Target, the hydrogenase maturation factor HypA from Ignicoccus hospitalis: MHEASYALTIVDTVMEALKKEGLENVKVTKVIIKIGELSLVDPVALRNAFEAYSLGSPLEGAELEIEVVPSKFVCKRCGHEWTFKDVYPELKANIPVIHLYPHLVKDLLKCPKCNSSEVEIVQGTEFVIEGFEYQESNE

Starting binder, a nanobody: EVQLVESGGGVVQPGGSLRLSCVASRIGRNLLTMAWYRQTPGNQRDWLATITARGSTNYADSVKGRFTVSRDNAKNTVYLQMNSLRPEDTALYYCRDEIFDYWGQGTLVTVSS

Predicted starting complex, target first:
Amino acid sequence: MHEASYALTIVDTVMEALKKEGLENVKVTKVIIKIGELSLVDPVALRNAFEAYSLGSPLEGAELEIEVVPSKFVCKRCGHEWTFKDVYPELKANIPVIHLYPHLVKDLLKCPKCNSSEVEIVQGTEFVIEGFEYQESNE
Amino acid sequence: EVQLVESGGGVVQPGGSLRLSCVASRIGRNLLTMAWYRQTPGNQRDWLATITARGSTNYADSVKGRFTVSRDNAKNTVYLQMNSLRPEDTALYYCRDEIFDYWGQGTLVTVSS
């Protein structure tokens, strides 16, 4: 499962950092990630998977702060730049919705101006664990 | 976006002292293992000191006994106390997050009469 794989990676990375730092007895309160919209992640599903994988660990109950990076493309042939919103303005929502329309991603890989398939993805494929917050759990 | 900000650099006479600070700009993010480096023009960055989240420290031989790394976790800040400064300590000083691989932009220290 796509979101489950990301969630497992997040938990494992934070757990390894805790072990390395001698912080096995802390309570993690927040984990911060940056993820590109072209990952097609449903943020709700990702938070649910993270919550499930965090049970019984120092991460139990931690907030998952998700920063979604919008997609951006450049045509190598003509230099035109576009985003998901530029191509599908009718799908303008206040939250990222591209994961609901995975079949449209291939249309983003064709220049809307010159129809060339020589397209570079400039951003929107990121997956970065930026850090986390913790508190001492044995007061 | 996470950003490390160094401060406290300046001009000081030989034998003088400076205290450098490094703070993360993102509110609520705890600092883990942090390190100080320095760089002179045309050279690679040299490691100076490391401090873990729990406060364990390690130093390069070139600065051991003169430099002290410390932290204030309540302020999300790491410090480098530099004593008995020499002209060869003149450099751009950087802090680095050793766990998530972030660098600051550096603060300049000049030791000259």

The site on HypA combines a helix bearing A17 and E21, the following loop at G22 and L23, and strands that include the stretch from I129 to E136. It mixes hydrophobic side chains with several glutamates. Residues are numbered sequentially along each chain, without an antibody numbering scheme. All structures and changes in binding are computed predictions, unconfirmed by experiment.

Each trial edits the reference, the best design so far, which is initially the starting nanobody.

## Trial 1

Q: Binder G28 grazes target E133, and binder I99 rests against target E21. Binder R54 hydrogen-bonds to the target's G22 backbone, contacts L23 and forms a salt bridge with E136. What does G28K/R54W/I99G do?

A: Predicted affinity is far lower, and no reliable bound pose emerges. Tryptophan cannot replace arginine's salt bridge, which may contribute, but the three effects cannot be separated.

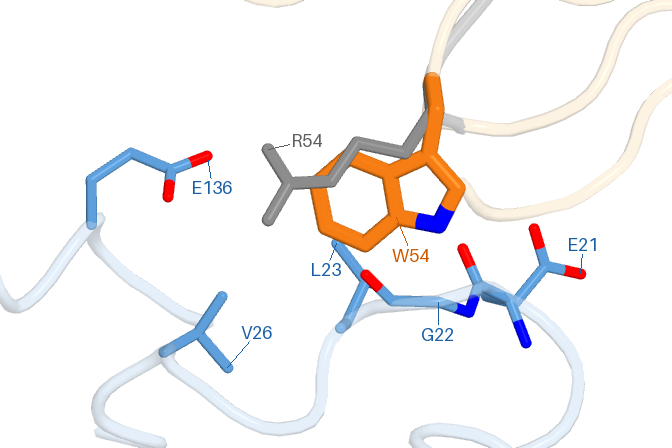
R54W is overlaid on the reference pose near target G22, L23 and E136, with the old side chain gray, the new one orange and target residues blue. Here and below, any dashes link polar atoms that lie close in one sampled model; the discussion ignores those that don't recur across predictions.

## Trial 2

Q: Binder N30 hydrogen-bonds to the backbone of target F132 and Y134. How does G28L/N30D/I99Y fare, with its other edits beside target E133 and E21?

A: It is expected to reduce affinity. The new contacts are uncertain, though aspartate may be poorly suited to a strand that is already acidic.

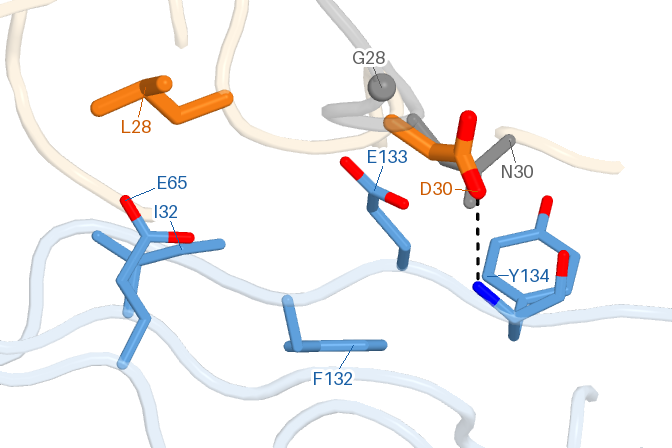
N30D and G28L are shown with target F132, E133 and Y134.

## Trial 3

Q: Binder L32 lies against target E21 and F132, while binder G28 and N30 follow the target strand. What is the effect of G28N/N30Y/L32F, all in CDR1?

A: The predicted effect is strongly negative, and the binder cannot be placed with confidence. Two added aromatic rings might crowd the loop against the target.

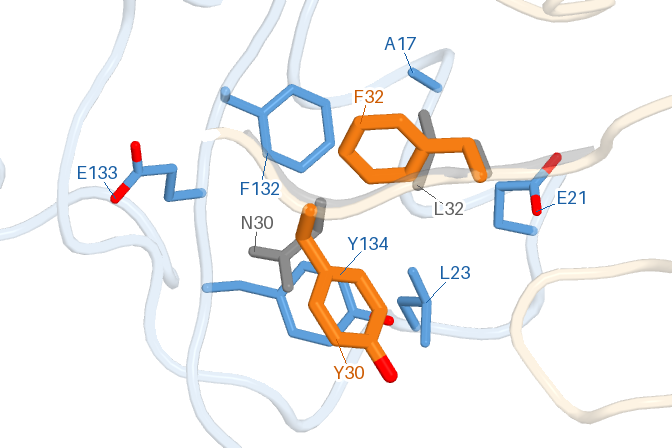
L32F and N30Y appear with target E21, F132 and Y134.

## Trial 4

Q: Binder R54 reaches from CDR2 to target G22, L23 and E136. What happens with R54G alone?

A: The variant is much less likely to bind, by the model, and has no dependable pose. Glycine removes the side chain that links the target's loop to its strand, and may also loosen CDR2. This single edit suggests that losing R54 could have been enough to explain trial 1.

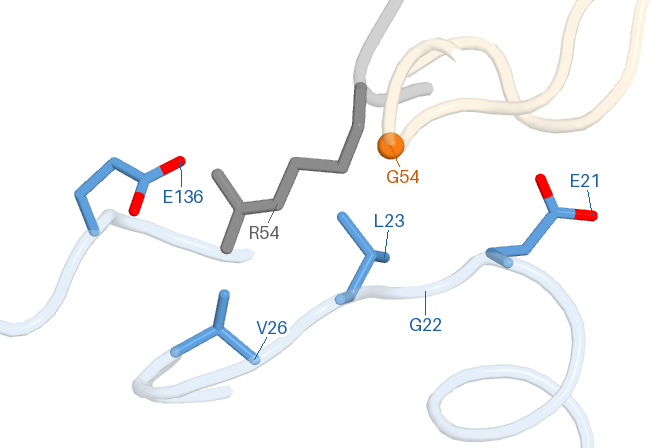
R54G is shown beside target G22, L23 and E136.

## Trial 5

Q: Binder R29 hydrogen-bonds to the target's E130 backbone and touches G131. What follows from R29L/L32Q/R54G, which also replaces the leucine on target F132 and the arginine paired with target E136?

A: These edits are predicted to diminish binding sharply, leaving the pose unresolved. R54G is already very costly alone, so little can be inferred about its companions.

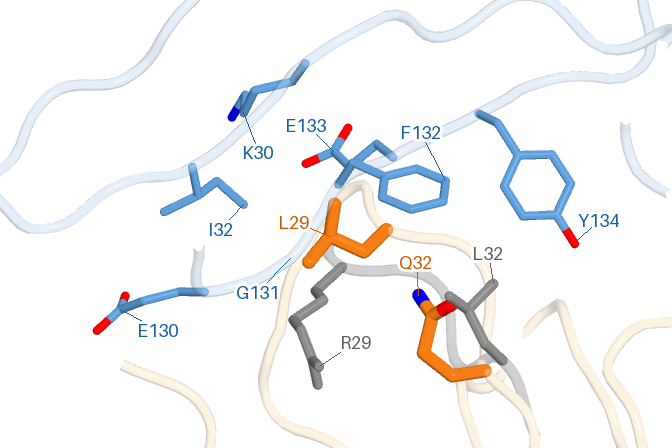
R29L and L32Q are overlaid on the reference pose near target E130, G131 and F132.

## Trial 6

Q: Binder R26 forms salt bridges with target E65, E67 and E130. Binder N30 bonds to the target's strand backbone, and binder Y102, in CDR3, just brushes target V128 and E130. What does R26V/N30L/Y102R do?

A: It is expected to enhance affinity, and it becomes the reference. Binder R102 forms a salt bridge with target E130 and hydrogen-bonds to its backbone. Binder V26 contacts target E133, and binder L30 lies against target F132 and E133. Elsewhere, binder V2 gains contact with target I32, while binder R29 rests on target Y134 and pairs with it backbone to backbone.

R102 plausibly takes over charge pairing at target E130 as CDR1 settles differently along the strand, but no edit can be credited alone.

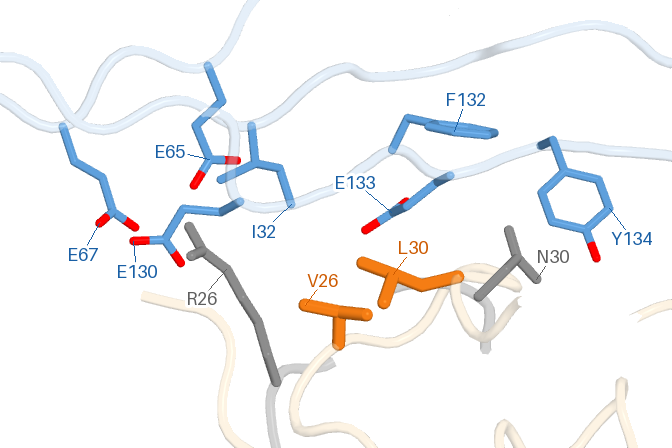
N30L and R26V are shown with target E65, E67, E130, F132 and E133.

## Trial 7

Q: Binder G28, L31 and T52 make only glancing contact with target E133, Y134 and E21, respectively. How does G28S/L31P/T52H compare with the reference?

A: Predicted affinity is much lower, with no trustworthy pose. The faint original contacts do not explain this. Proline's restricted backbone or the loss of a flexible glycine might distort CDR1.

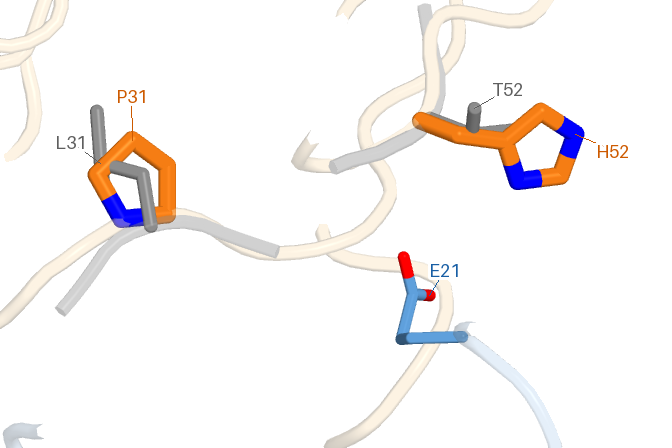
L31P and T52H appear with target E21.

## Trial 8

Q: Binder T33 hydrogen-bonds to target E21 through both backbone and side chain. Binder L30 contacts target F132 and E133, and binder G28 skims the latter. What comes of G28N/L30Y/T33N?

A: The model makes binding far less likely and gives no clear pose. Asparagine may fail to reproduce threonine's bonding geometry. G28N and tyrosine at position 30 also occur in trial 3, so either could be responsible too.

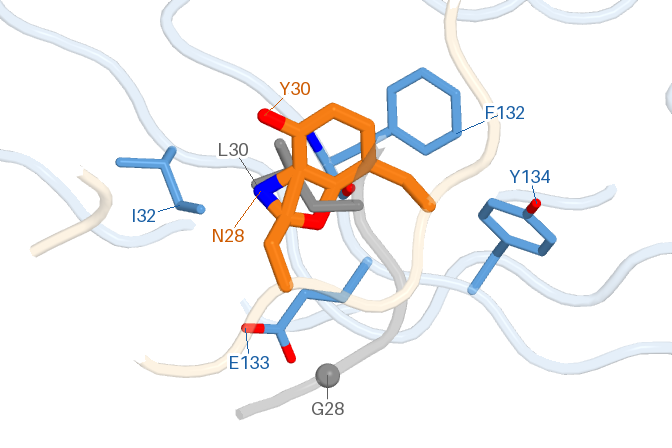
L30Y and G28N are shown near target F132, E133 and Y134.

## Trial 9

Q: Binder L32 nestles among target E21, F132 and Y134. What is the effect of L32V?

A: This edit alone is expected to reduce affinity greatly, and the binder's placement becomes uncertain. Valine is still hydrophobic, but it is shorter and branches nearer the backbone. Leucine's reach and shape probably matter for filling the space beside the target's aromatic rings.

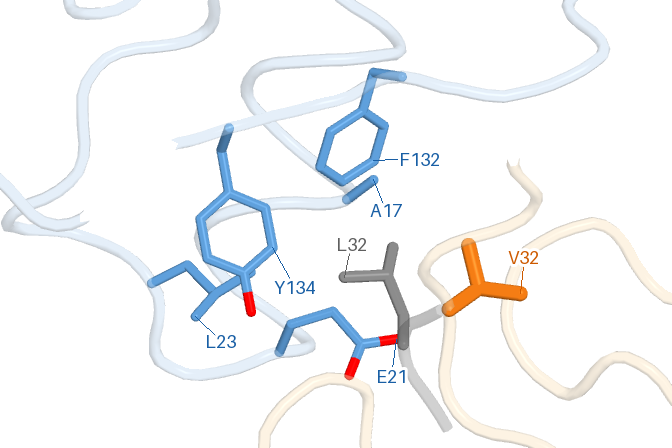
L32V is shown among target E21, F132 and Y134.

## Trial 10

Q: In the reference, binder V26 touches target E133, binder R54 bonds to the target's G22 backbone, and binder I99 meets target E21. How does V26I/R54H/I99V fare?

A: The predicted effect is strongly negative, and new contacts cannot be assigned. Histidine is shorter than arginine and mostly uncharged, making R54H a reasonable suspect given trial 4. The other edits cannot be judged from this combination.

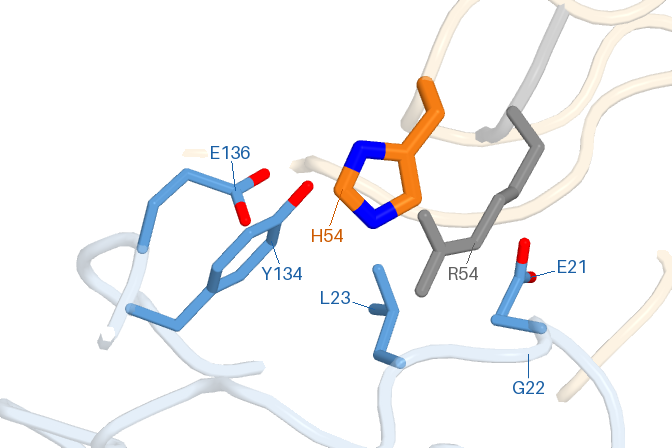
R54H appears with target G22, L23 and E136.

## Trial 11

Q: Binder T33 holds target E21 with its hydroxyl and its backbone. What does T33G do?

A: Predicted affinity is lower. Glycine keeps the backbone hydrogen bond but loses the side-chain one, a likely part of the cost.

The changes also spread. Binder E1 loses a salt bridge with target K34, binder V2 leaves target I32, and binder R29 loses its backbone bond to target Y134. New contacts from binder R29 to target I32 and from binder L30 to target Y134 apparently do not compensate.

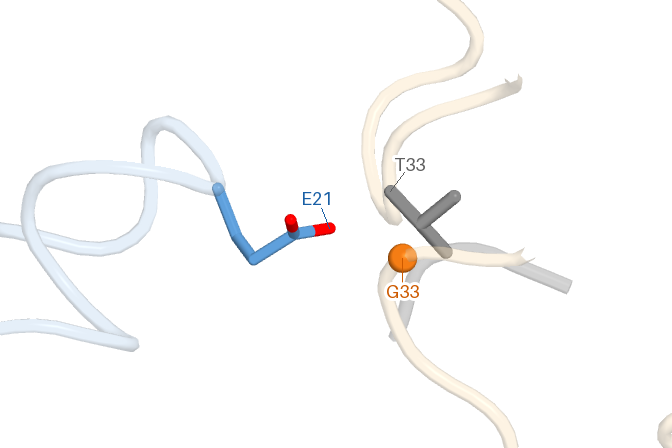
T33G is shown beside target E21.

## Trial 12

Q: Binder F100 lies across the target strand from I129 to F132, while binder G28 and L31 lightly touch target E133 and Y134. What happens with G28Q/L31N/F100Y?

A: The combination is predicted to diminish binding severely, and yields no convincing pose. Tyrosine's hydroxyl may be hard to accommodate where phenylalanine sits, although the CDR1 edits could equally be the cause.

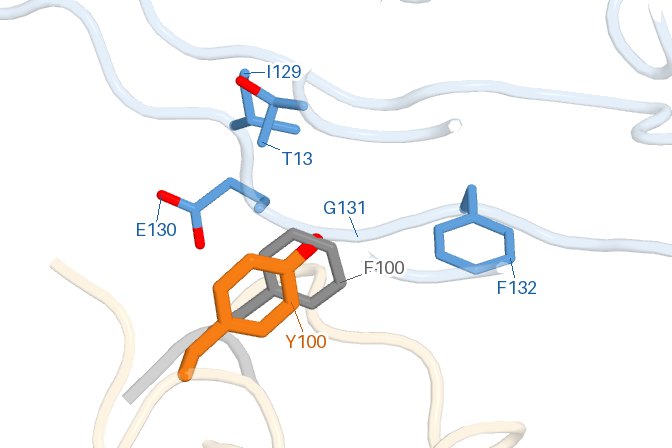
F100Y appears with target T13 and I129 through F132.

## Trial 13

Q: Binder I99, in CDR3, leans on target E21. What is the effect of I99V alone?

A: It is predicted to boost binding, and V99 joins the reference. One carbon smaller, valine only grazes target A17 and E21, so added contact does not explain the gain. It may fit more easily beside the helix while keeping isoleucine's branching. Trial 10 contains the same edit, showing how a combination can hide a favorable change.

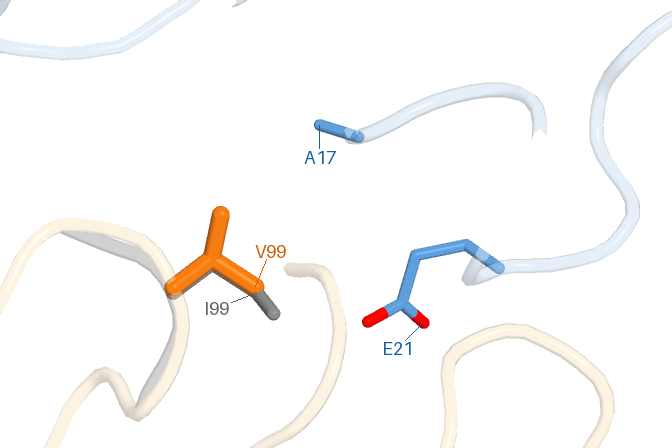
I99V is shown with target A17 and E21.

## Trial 14

Q: Binder L32 contacts target E21, F132 and Y134, binder V99 skims the target helix, and binder R102 pairs with target E130. What follows from L32A/V99L/R102M?

A: By the model, this variant is far less likely to bind, and its pose is undetermined. Alanine shortens position 32 even more than valine does, methionine cannot form a salt bridge, and leucine adds bulk at position 99. Any of these could contribute.

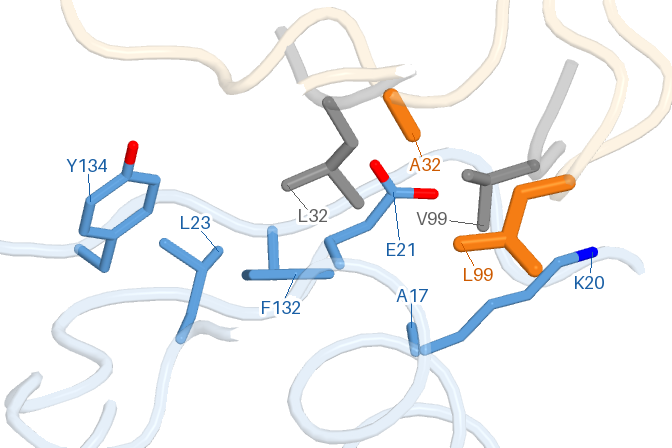
L32A and V99L appear with target A17, E21, F132 and Y134.

## Trial 15

Q: Binder A53 touches target E21 and L23, and its backbone hydrogen-bonds to that glutamate. How does A53S/V99I/R102Y fare, which also restores the starting residues beside target E21 and E130?

A: It is expected to reduce affinity greatly, with no reliable pose. V99I undoes a predicted gain, and serine adds polarity beside target L23. With binder R26 already gone, R102Y also leaves target E130 without either arginine partner. Their separate shares in the loss are unknown.

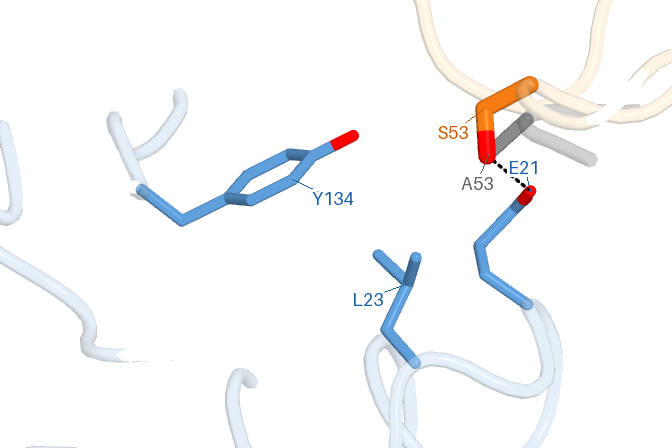
A53S is shown with target E21, L23 and Y134.

## The resulting design

The best design is that of trial 13, which carries R26V/N30L/I99V/Y102R: EVQLVESGGGVVQPGGSLRLSCVASVIGRLLLTMAWYRQTPGNQRDWLATITARGSTNYADSVKGRFTVSRDNAKNTVYLQMNSLRPEDTALYYCRDEVFDRWGQGTLVTVSS

Its predicted affinity is far higher than the starting nanobody's, and its interface is modelled with moderate confidence.

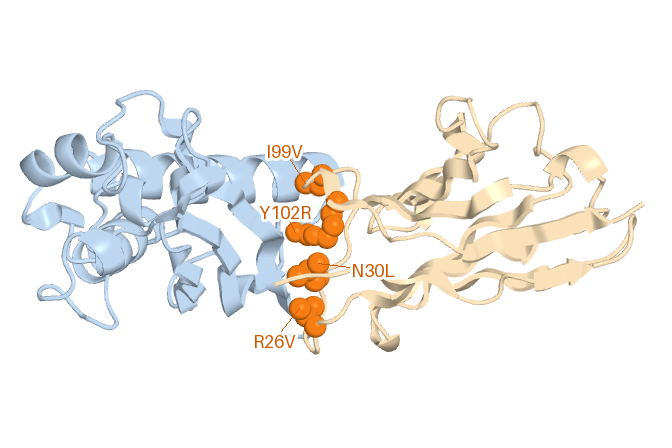
The whole final complex shows the target in pale blue, the binder in pale orange and the side chains that differ from the start as orange spheres.

## What this target wants from a binder

Around the target's helix and loop, the predictions favor a binder with leucine at 32 to reach target F132 and Y134, threonine at 33 to hydrogen-bond with target E21, and arginine at 54 to span target G22 and E136. Valine is preferred to isoleucine at binder position 99. Single edits support each of these choices.

The remaining preferences rest on combined edits and modelled contacts. They favor binder R102 paired with target E130, binder F100 lying across the strand, and aliphatic side chains at binder positions 26 and 30. Backbone hydrogen bonds from binder R29 to target Y134 and from binder A53 to target E21 add to the interface.

The predictions argue against shortening binder L32, removing the hydroxyl of T33 or replacing R54. More tentatively, they disfavor substituting binder G28, or introducing proline, aromatic rings or negative charge at the CDR1 positions tried.